# Nanobody mutations against a Curtobacterium HIT family protein

Target, a HIT family protein from Curtobacterium: MPTDCVFDDVPRASRLVEDGLVVALLDVNPVSPGHSLVVPKRHVVSWFEATADEVAAMTRLVRALKLVLDDRYRPDGYNVGFNDGSAAGQTVFHAHLHVIPRYGGDVPDPAGGIRHTVPGRGYYSPGTRPSHP

Starting nanobody, numbered sequentially along the chain: QVQLVESGGGLVQAGDSLRLSCAASGLTVSDSVTGWFRQAPGREREFVASISDDESTIYGTDSVKGRFAISRDNAKNTMYLQMNSLKPEDTAVYYCAAVPLSPREPPPTYWGQGTQVTVSS

Co-folded model of the target and the binder:
Amino acid sequence: MPTDCVFDDVPRASRLVEDGLVVALLDVNPVSPGHSLVVPKRHVVSWFEATADEVAAMTRLVRALKLVLDDRYRPDGYNVGFNDGSAAGQTVFHAHLHVIPRYGGDVPDPAGGIRHTVPGRGYYSPGTRPSHP
Amino acid sequence: QVQLVESGGGLVQAGDSLRLSCAASGLTVSDSVTGWFRQAPGREREFVASISDDESTIYGTDSVKGRFAISRDNAKNTMYLQMNSLKPEDTAVYYCAAVPLSPREPPPTYWGQGTQVTVSS
């Protein structure tokens, strides 16, 4: 049967780094230069259903991927995370870890980071954002 | 302050083996993600292999996997790349790189100056 999942057959030319269990590739809809995905080769929908070996392999591959992205894009930081489940915005039901390079000045105020996935809740309480160095 | 120094490059024939060394100072290789990259003339620099703090290894392409082996000697604070069954397409400048594991802002990647490997047919 044909597969409907884009991550089931990642083309070899698209693979940035890989090992026996996991692979990294550039996101085809990047939000920043170098926006990448780390993906288990086994079709598993949720990060929470990955085996312990898969979880460890994904973590290690992210570290190797950082070497590659630092070399190619020289970012100033990263946001790293999953959208797990429809309520969190998952639209491809094969677990994929987003690795999003960040660059100084790419947004006016990056404080809060991933917290901004819930609109209006990204900053810590108004007036309580850290004002010390 | 941080310094990575490659050695062991040279001119060899296809089928030969070569071992590259990367001696580190100013950082501890066992507390870093360290690796090798290579750059052939007219090409972008490409990832060859990395070794993590827990000694797990990642290799960049199937063509190097099985022929190349990354390792380290923590007592000498040195990383190695054993290259076997060398082919002319392995001709490149080989660079070692390291990223210290740090709880601060993303640490920079430190790079060596490179060592030339030339494989003649």

All structures and binding effects came from a prediction model, so they are plausible estimates rather than measurements.

Variant 1. Ser50→Glu + Val99→Asn ranked far worse than the starting design and was dropped. Binder Ser50 had grazed target Ala64 and Leu67, and binder Val99 had rested against that leucine. The variant could not be placed reliably, perhaps because this nonpolar patch suited a charge or an amide poorly.

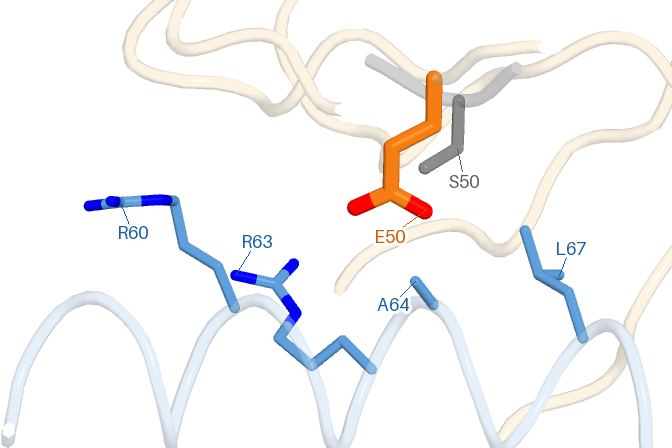
Ser50→Glu near target Arg60, Arg63, Ala64 and Leu67, with the old side chain gray, the new one orange and target residues blue. Dashes in these pictures mark polar contacts in a single prediction; the discussion ignores those that don't recur across predictions.

Variant 2. Pro107→Ser improved predicted binding and was kept. Both residues at this CDR3 position only brushed target Lys66. Elsewhere, binder Ser52 replaced Ser56 against target Arg60, and binder Asp53 lost its salt bridge to target Arg63. These contacts did not explain the gain, though removing proline may have relaxed the loop.

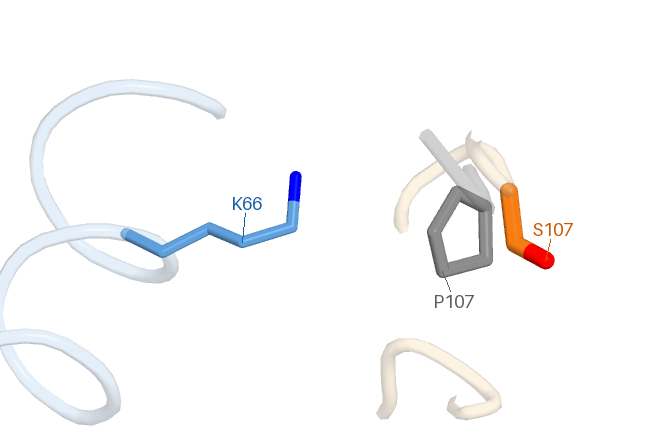
Pro107→Ser beside target Lys66.

Variant 3. Thr34→Met + Pro100→Ser came out ahead in the prediction, and both were carried forward. Binder position 34 still scarcely reached target Leu67, and position 100 made no lasting contact, suggesting an indirect effect. Target Arg63 gained a hydrogen bond from binder Ser52 and recovered its salt bridge with Asp53. Target Arg60 regained binder Ser56 but lost contacts with Ser52, Asp54 and Ile58.

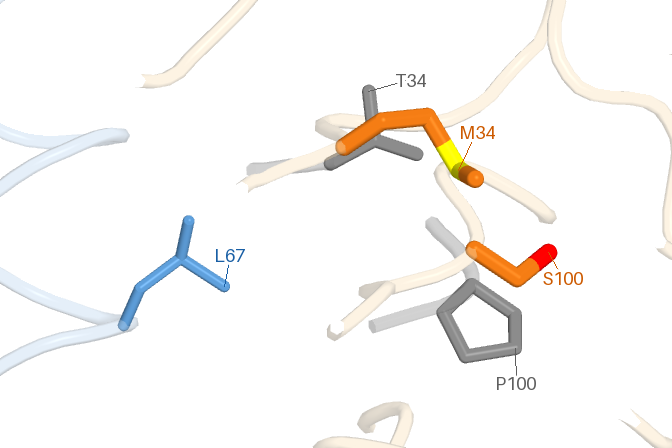
Thr34→Met + Pro100→Ser, shown with target Leu67.

Variant 4. Gly35→Val sharply reduced predicted binding and was discarded. The CDR1 glycine had lain just within reach of target Leu67, and with valine no dependable complex emerged. There was probably too little room for a branched side chain.

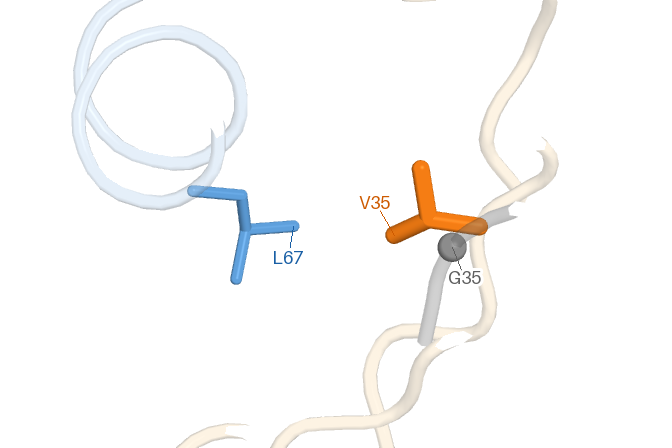
Gly35→Val beside target Leu67.

Variant 5. Pro108→Glu left predicted binding about unchanged and was not adopted. Neither residue held a contact with the target, so the new charge apparently had no partner. Binder Val99 gained packing against target Lys66, without evident benefit.

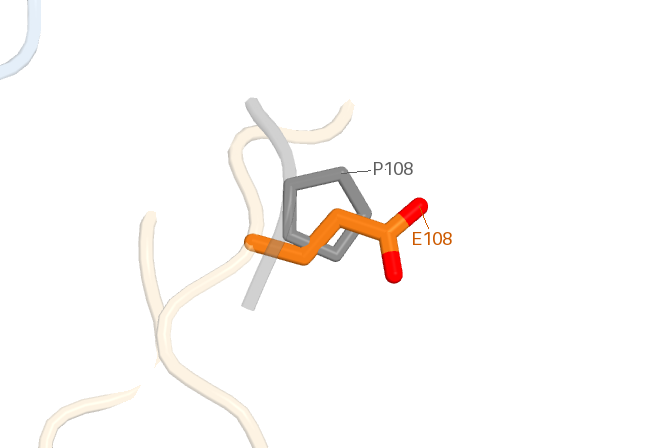
Pro108→Glu, with no target residue near enough to draw.

Variant 6. With Ser56→Ile + Leu101→Val, the modelled interaction got much weaker, and neither was kept. Binder position 56 still lay against target Arg60, but the shorter Val101 gave up most of leucine's contact with target Arg63. That arginine also lost its hydrogen bond to binder Ser52. A looser hold on it may have outweighed the restored salt bridge between binder Asp54 and target Arg60.

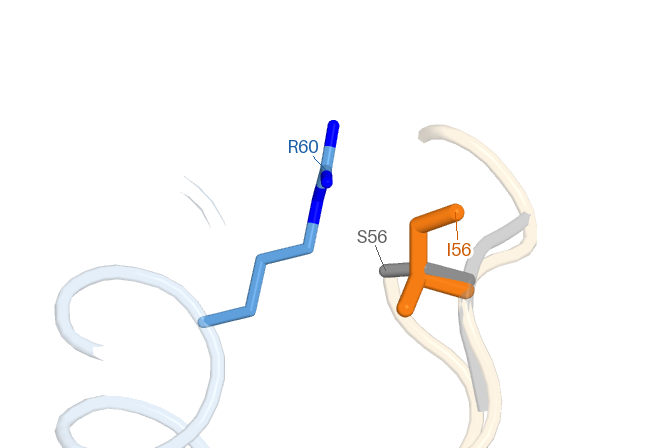
Ser56→Ile beside target Arg60.

Variant 7. Thr109→Gly ranked far below the best design so far. The threonine had both packed against and hydrogen-bonded to target Asp70, and without it the nanobody's placement became uncertain. Glycine has no side chain and makes a backbone more flexible, so it probably removed an anchor for CDR3.

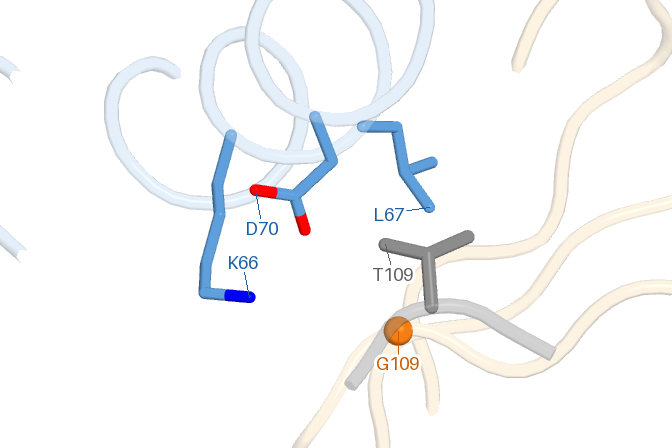
Thr109→Gly near target Lys66, Leu67 and Asp70.

Variant 8. Ser56→Asn + Thr57→Pro strengthened the modelled interaction, and the variant became the best design so far. Binder Asn56 stayed against target Arg60, while position 57 remained out of steady contact. Binder Asp54 gained packing and a salt bridge with that arginine, and binder Phe47 settled against target Ala64. Proline may have steadied CDR2, but the two mutations were not tested separately.

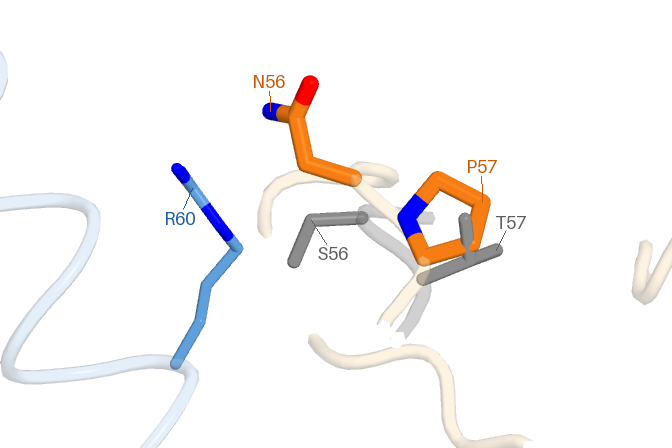
Ser56→Asn + Thr57→Pro, shown with target Arg60.

Variant 9. Val99→Ile came out about level in the prediction, so valine stayed. Both side chains lay against target Lys66 and Leu67, although binder Thr109 lost its backbone hydrogen bond to target Asp70. The site appeared to tolerate a slightly larger hydrophobic residue without profiting from it.

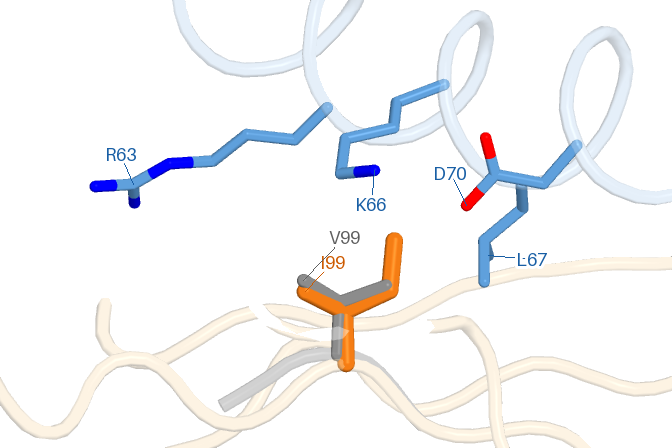
Val99→Ile among target Arg63, Lys66, Leu67 and Asp70.

Variant 10. Ser50→Thr + Leu101→Gly reduced predicted binding and was set aside. Binder Thr50 sat more closely against target Ala64 and Leu67 than serine had, but Gly101 lost leucine's packing on target Arg63. Binder Phe47, Ser52 and Ile58 also lost contacts with target Ala64, Arg63 and Asp19, respectively. As in variant 6, uncovering the arginine was a plausible cost, though crowding by threonine could have contributed.

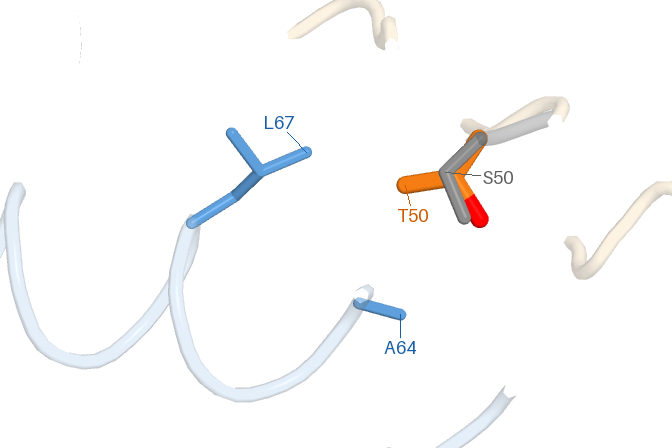
Ser50→Thr beside target Ala64 and Leu67.

Variant 11. Ser50→Glu, this time alone, fell far behind in the prediction and was dropped. Serine had fitted next to target Ala64 and Leu67, whereas glutamate gave no trustworthy binding arrangement. Burying a long, charged side chain there was probably costly, and could have sufficed to explain variant 1.

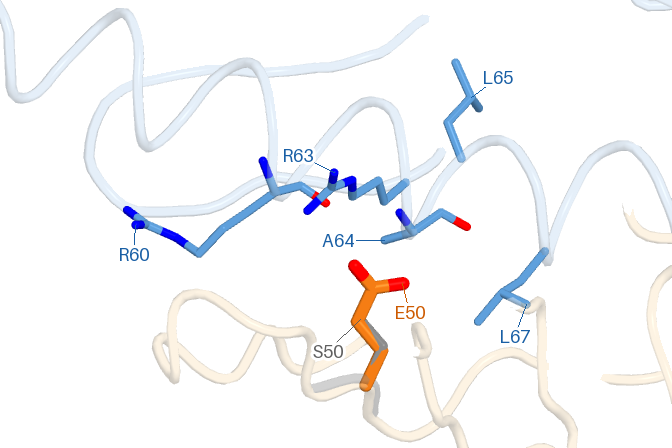
Ser50→Glu laid onto the earlier design's pose, near target Arg60, Arg63, Ala64, Leu65 and Leu67.

Variant 12. Asp53→Tyr + Val99→Ile ranked far worse and was not kept. Tyrosine traded a salt bridge to target Arg63 for a glancing contact, and binder Leu101 also came off that arginine. Binder Ile99 behaved as in variant 9, again with loss of the Thr109 backbone hydrogen bond. Since it had been neutral alone, the damage pointed to Asp53→Tyr and the missing charge pair.

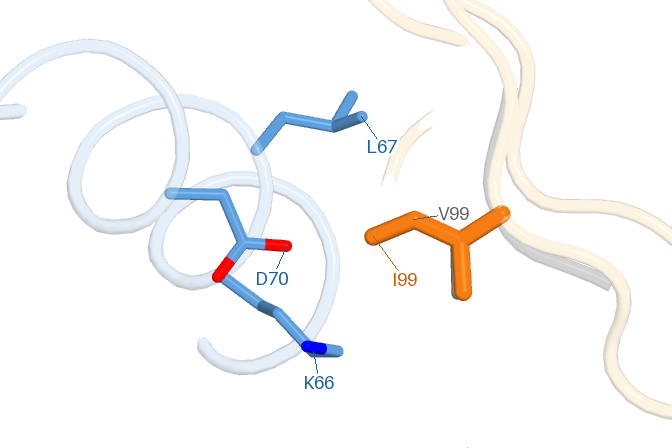
Val99→Ile near target Lys66, Leu67 and Asp70.

Variant 13. Gly35→Asp made the modelled interaction far weaker, and glycine was retained. No convincing complex replaced the one in which glycine had skimmed target Leu67. With both valine and aspartate faring badly, lack of space was the simplest shared explanation.

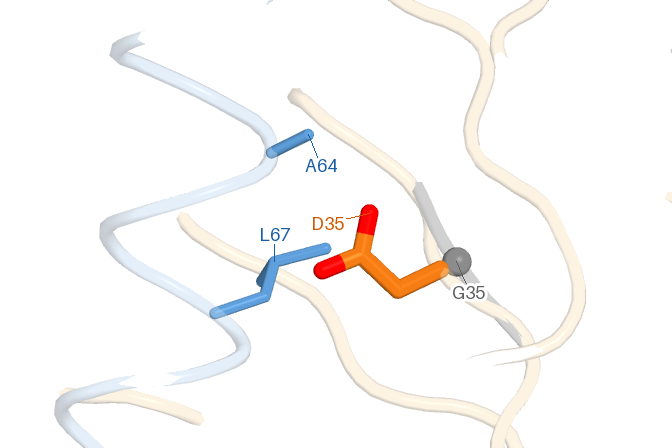
Gly35→Asp overlaid on the earlier design's pose, beside target Ala64 and Leu67.

Variant 14. For Val33→Trp, predicted binding was greatly reduced, and the mutation was discarded. The CDR1 valine had nestled against target Arg63 and Leu67. Tryptophan left the binding orientation unresolved, suggesting that its ring was too large to fit against the target helix.

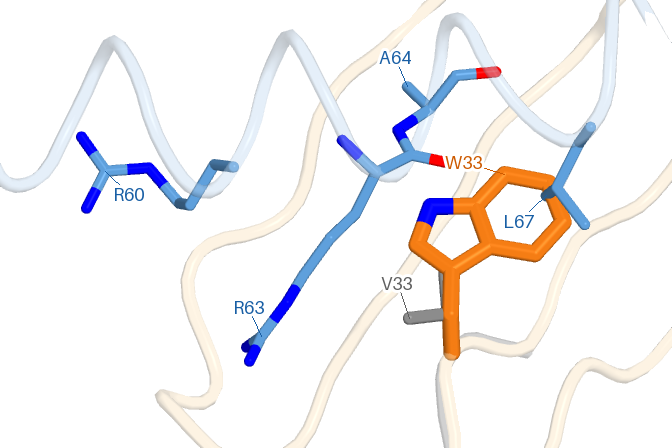
Val33→Trp placed on the earlier design's pose, with target Arg60, Arg63, Ala64 and Leu67.

Variant 15. Asp54→Trp + Asn56→Trp came out far behind the best design so far in the prediction. Both original residues had pressed against target Arg60, the aspartate also pairing with its charge. The variant had no reliable placement, which could have reflected the lost acid, the added bulk or both.

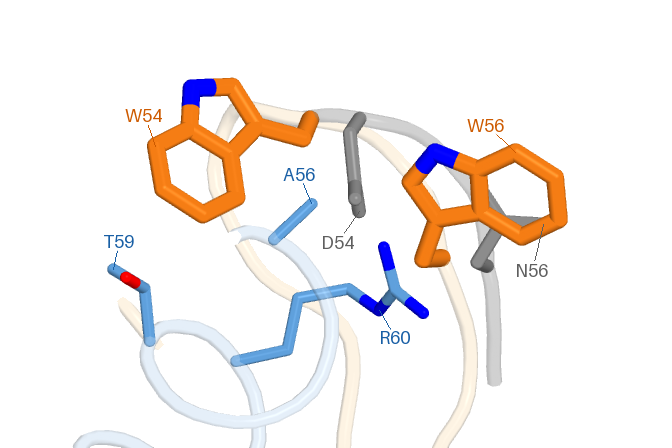
Asp54→Trp + Asn56→Trp near target Ala56, Thr59 and Arg60.

Variant 16. Ile58→Phe + Leu101→Glu ranked much worse and was dropped. Phenylalanine kept isoleucine's contacts and added target Val17, while glutamate replaced packing on target Arg63 with a salt bridge. However, binder Phe47 left target Ala64, and binder Ser52 and Ser107 lost hydrogen bonds to target Arg63 and Lys66, respectively. The new contacts may have come at the expense of the surrounding fit.

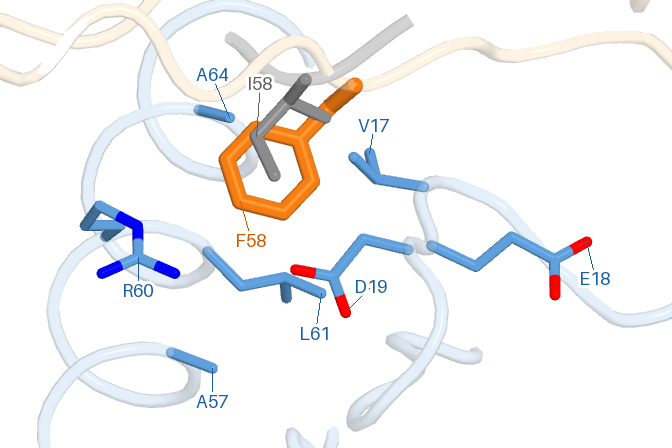
Ile58→Phe among target Val17, Asp19, Arg60, Leu61 and Ala64.

Variant 17. Ile58→Lys greatly weakened the modelled interaction and was not adopted. Isoleucine had fitted among target Asp19, Arg60, Leu61 and Ala64, but the lysine variant could not be positioned with confidence. Despite the nearby aspartate, a positive charge probably suited this partly nonpolar site beside an arginine poorly.

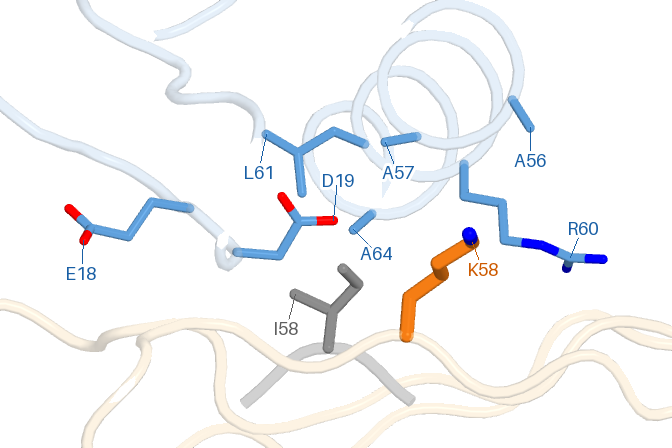
Ile58→Lys laid onto the earlier design's pose, near target Glu18, Asp19, Arg60, Leu61 and Ala64.

The best design overall was variant 8, carrying Thr34→Met + Ser56→Asn + Thr57→Pro + Pro100→Ser + Pro107→Ser. It ranked far better than the start, and its interface was predicted with confidence.

Final nanobody: QVQLVESGGGLVQAGDSLRLSCAASGLTVSDSVMGWFRQAPGREREFVASISDDENPIYGTDSVKGRFAISRDNAKNTMYLQMNSLKPEDTAVYYCAAVSLSPREPSPTYWGQGTQVTVSS

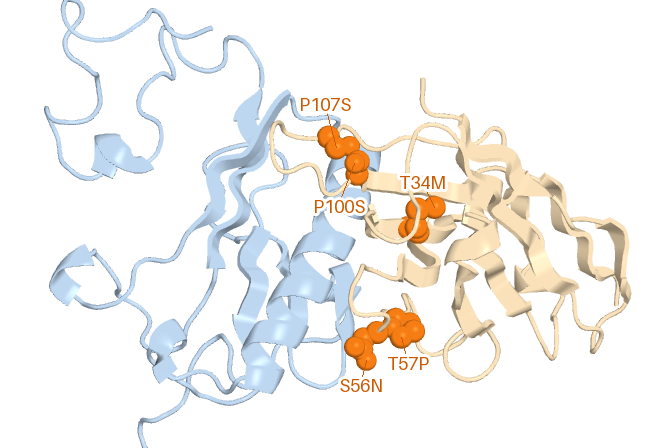
The final complex, with the target pale blue, the binder pale orange and side chains that differ from the start as orange spheres.

The predictions favored a binder that covered the target's helical stretch from Arg60 to Asp71 with a snug nonpolar center and polar partners around it. Binder Val33, Phe37, Phe47, Ile58 and Val99 supplied hydrophobic side chains for target Leu61, Ala64, Leu67 and Val68. Acids at binder positions 53 and 54 paired with target Arg63 and Arg60, supported by binder Ser52, Asn56 and Leu101. Binder Ser107 and Thr109 hydrogen-bonded to target Lys66 and Asp70, while binder Arg45 and Trp111, neither of which was varied, met target Asp71.

Predicted gains came from modest loop changes around that center. The predictions disfavored replacing binder Gly35, adding bulk at position 33, placing a charge at 50 or 58, and giving up Asp53 or Thr109. Keeping binder Leu101 also appeared preferable, although it was only ever changed alongside another residue.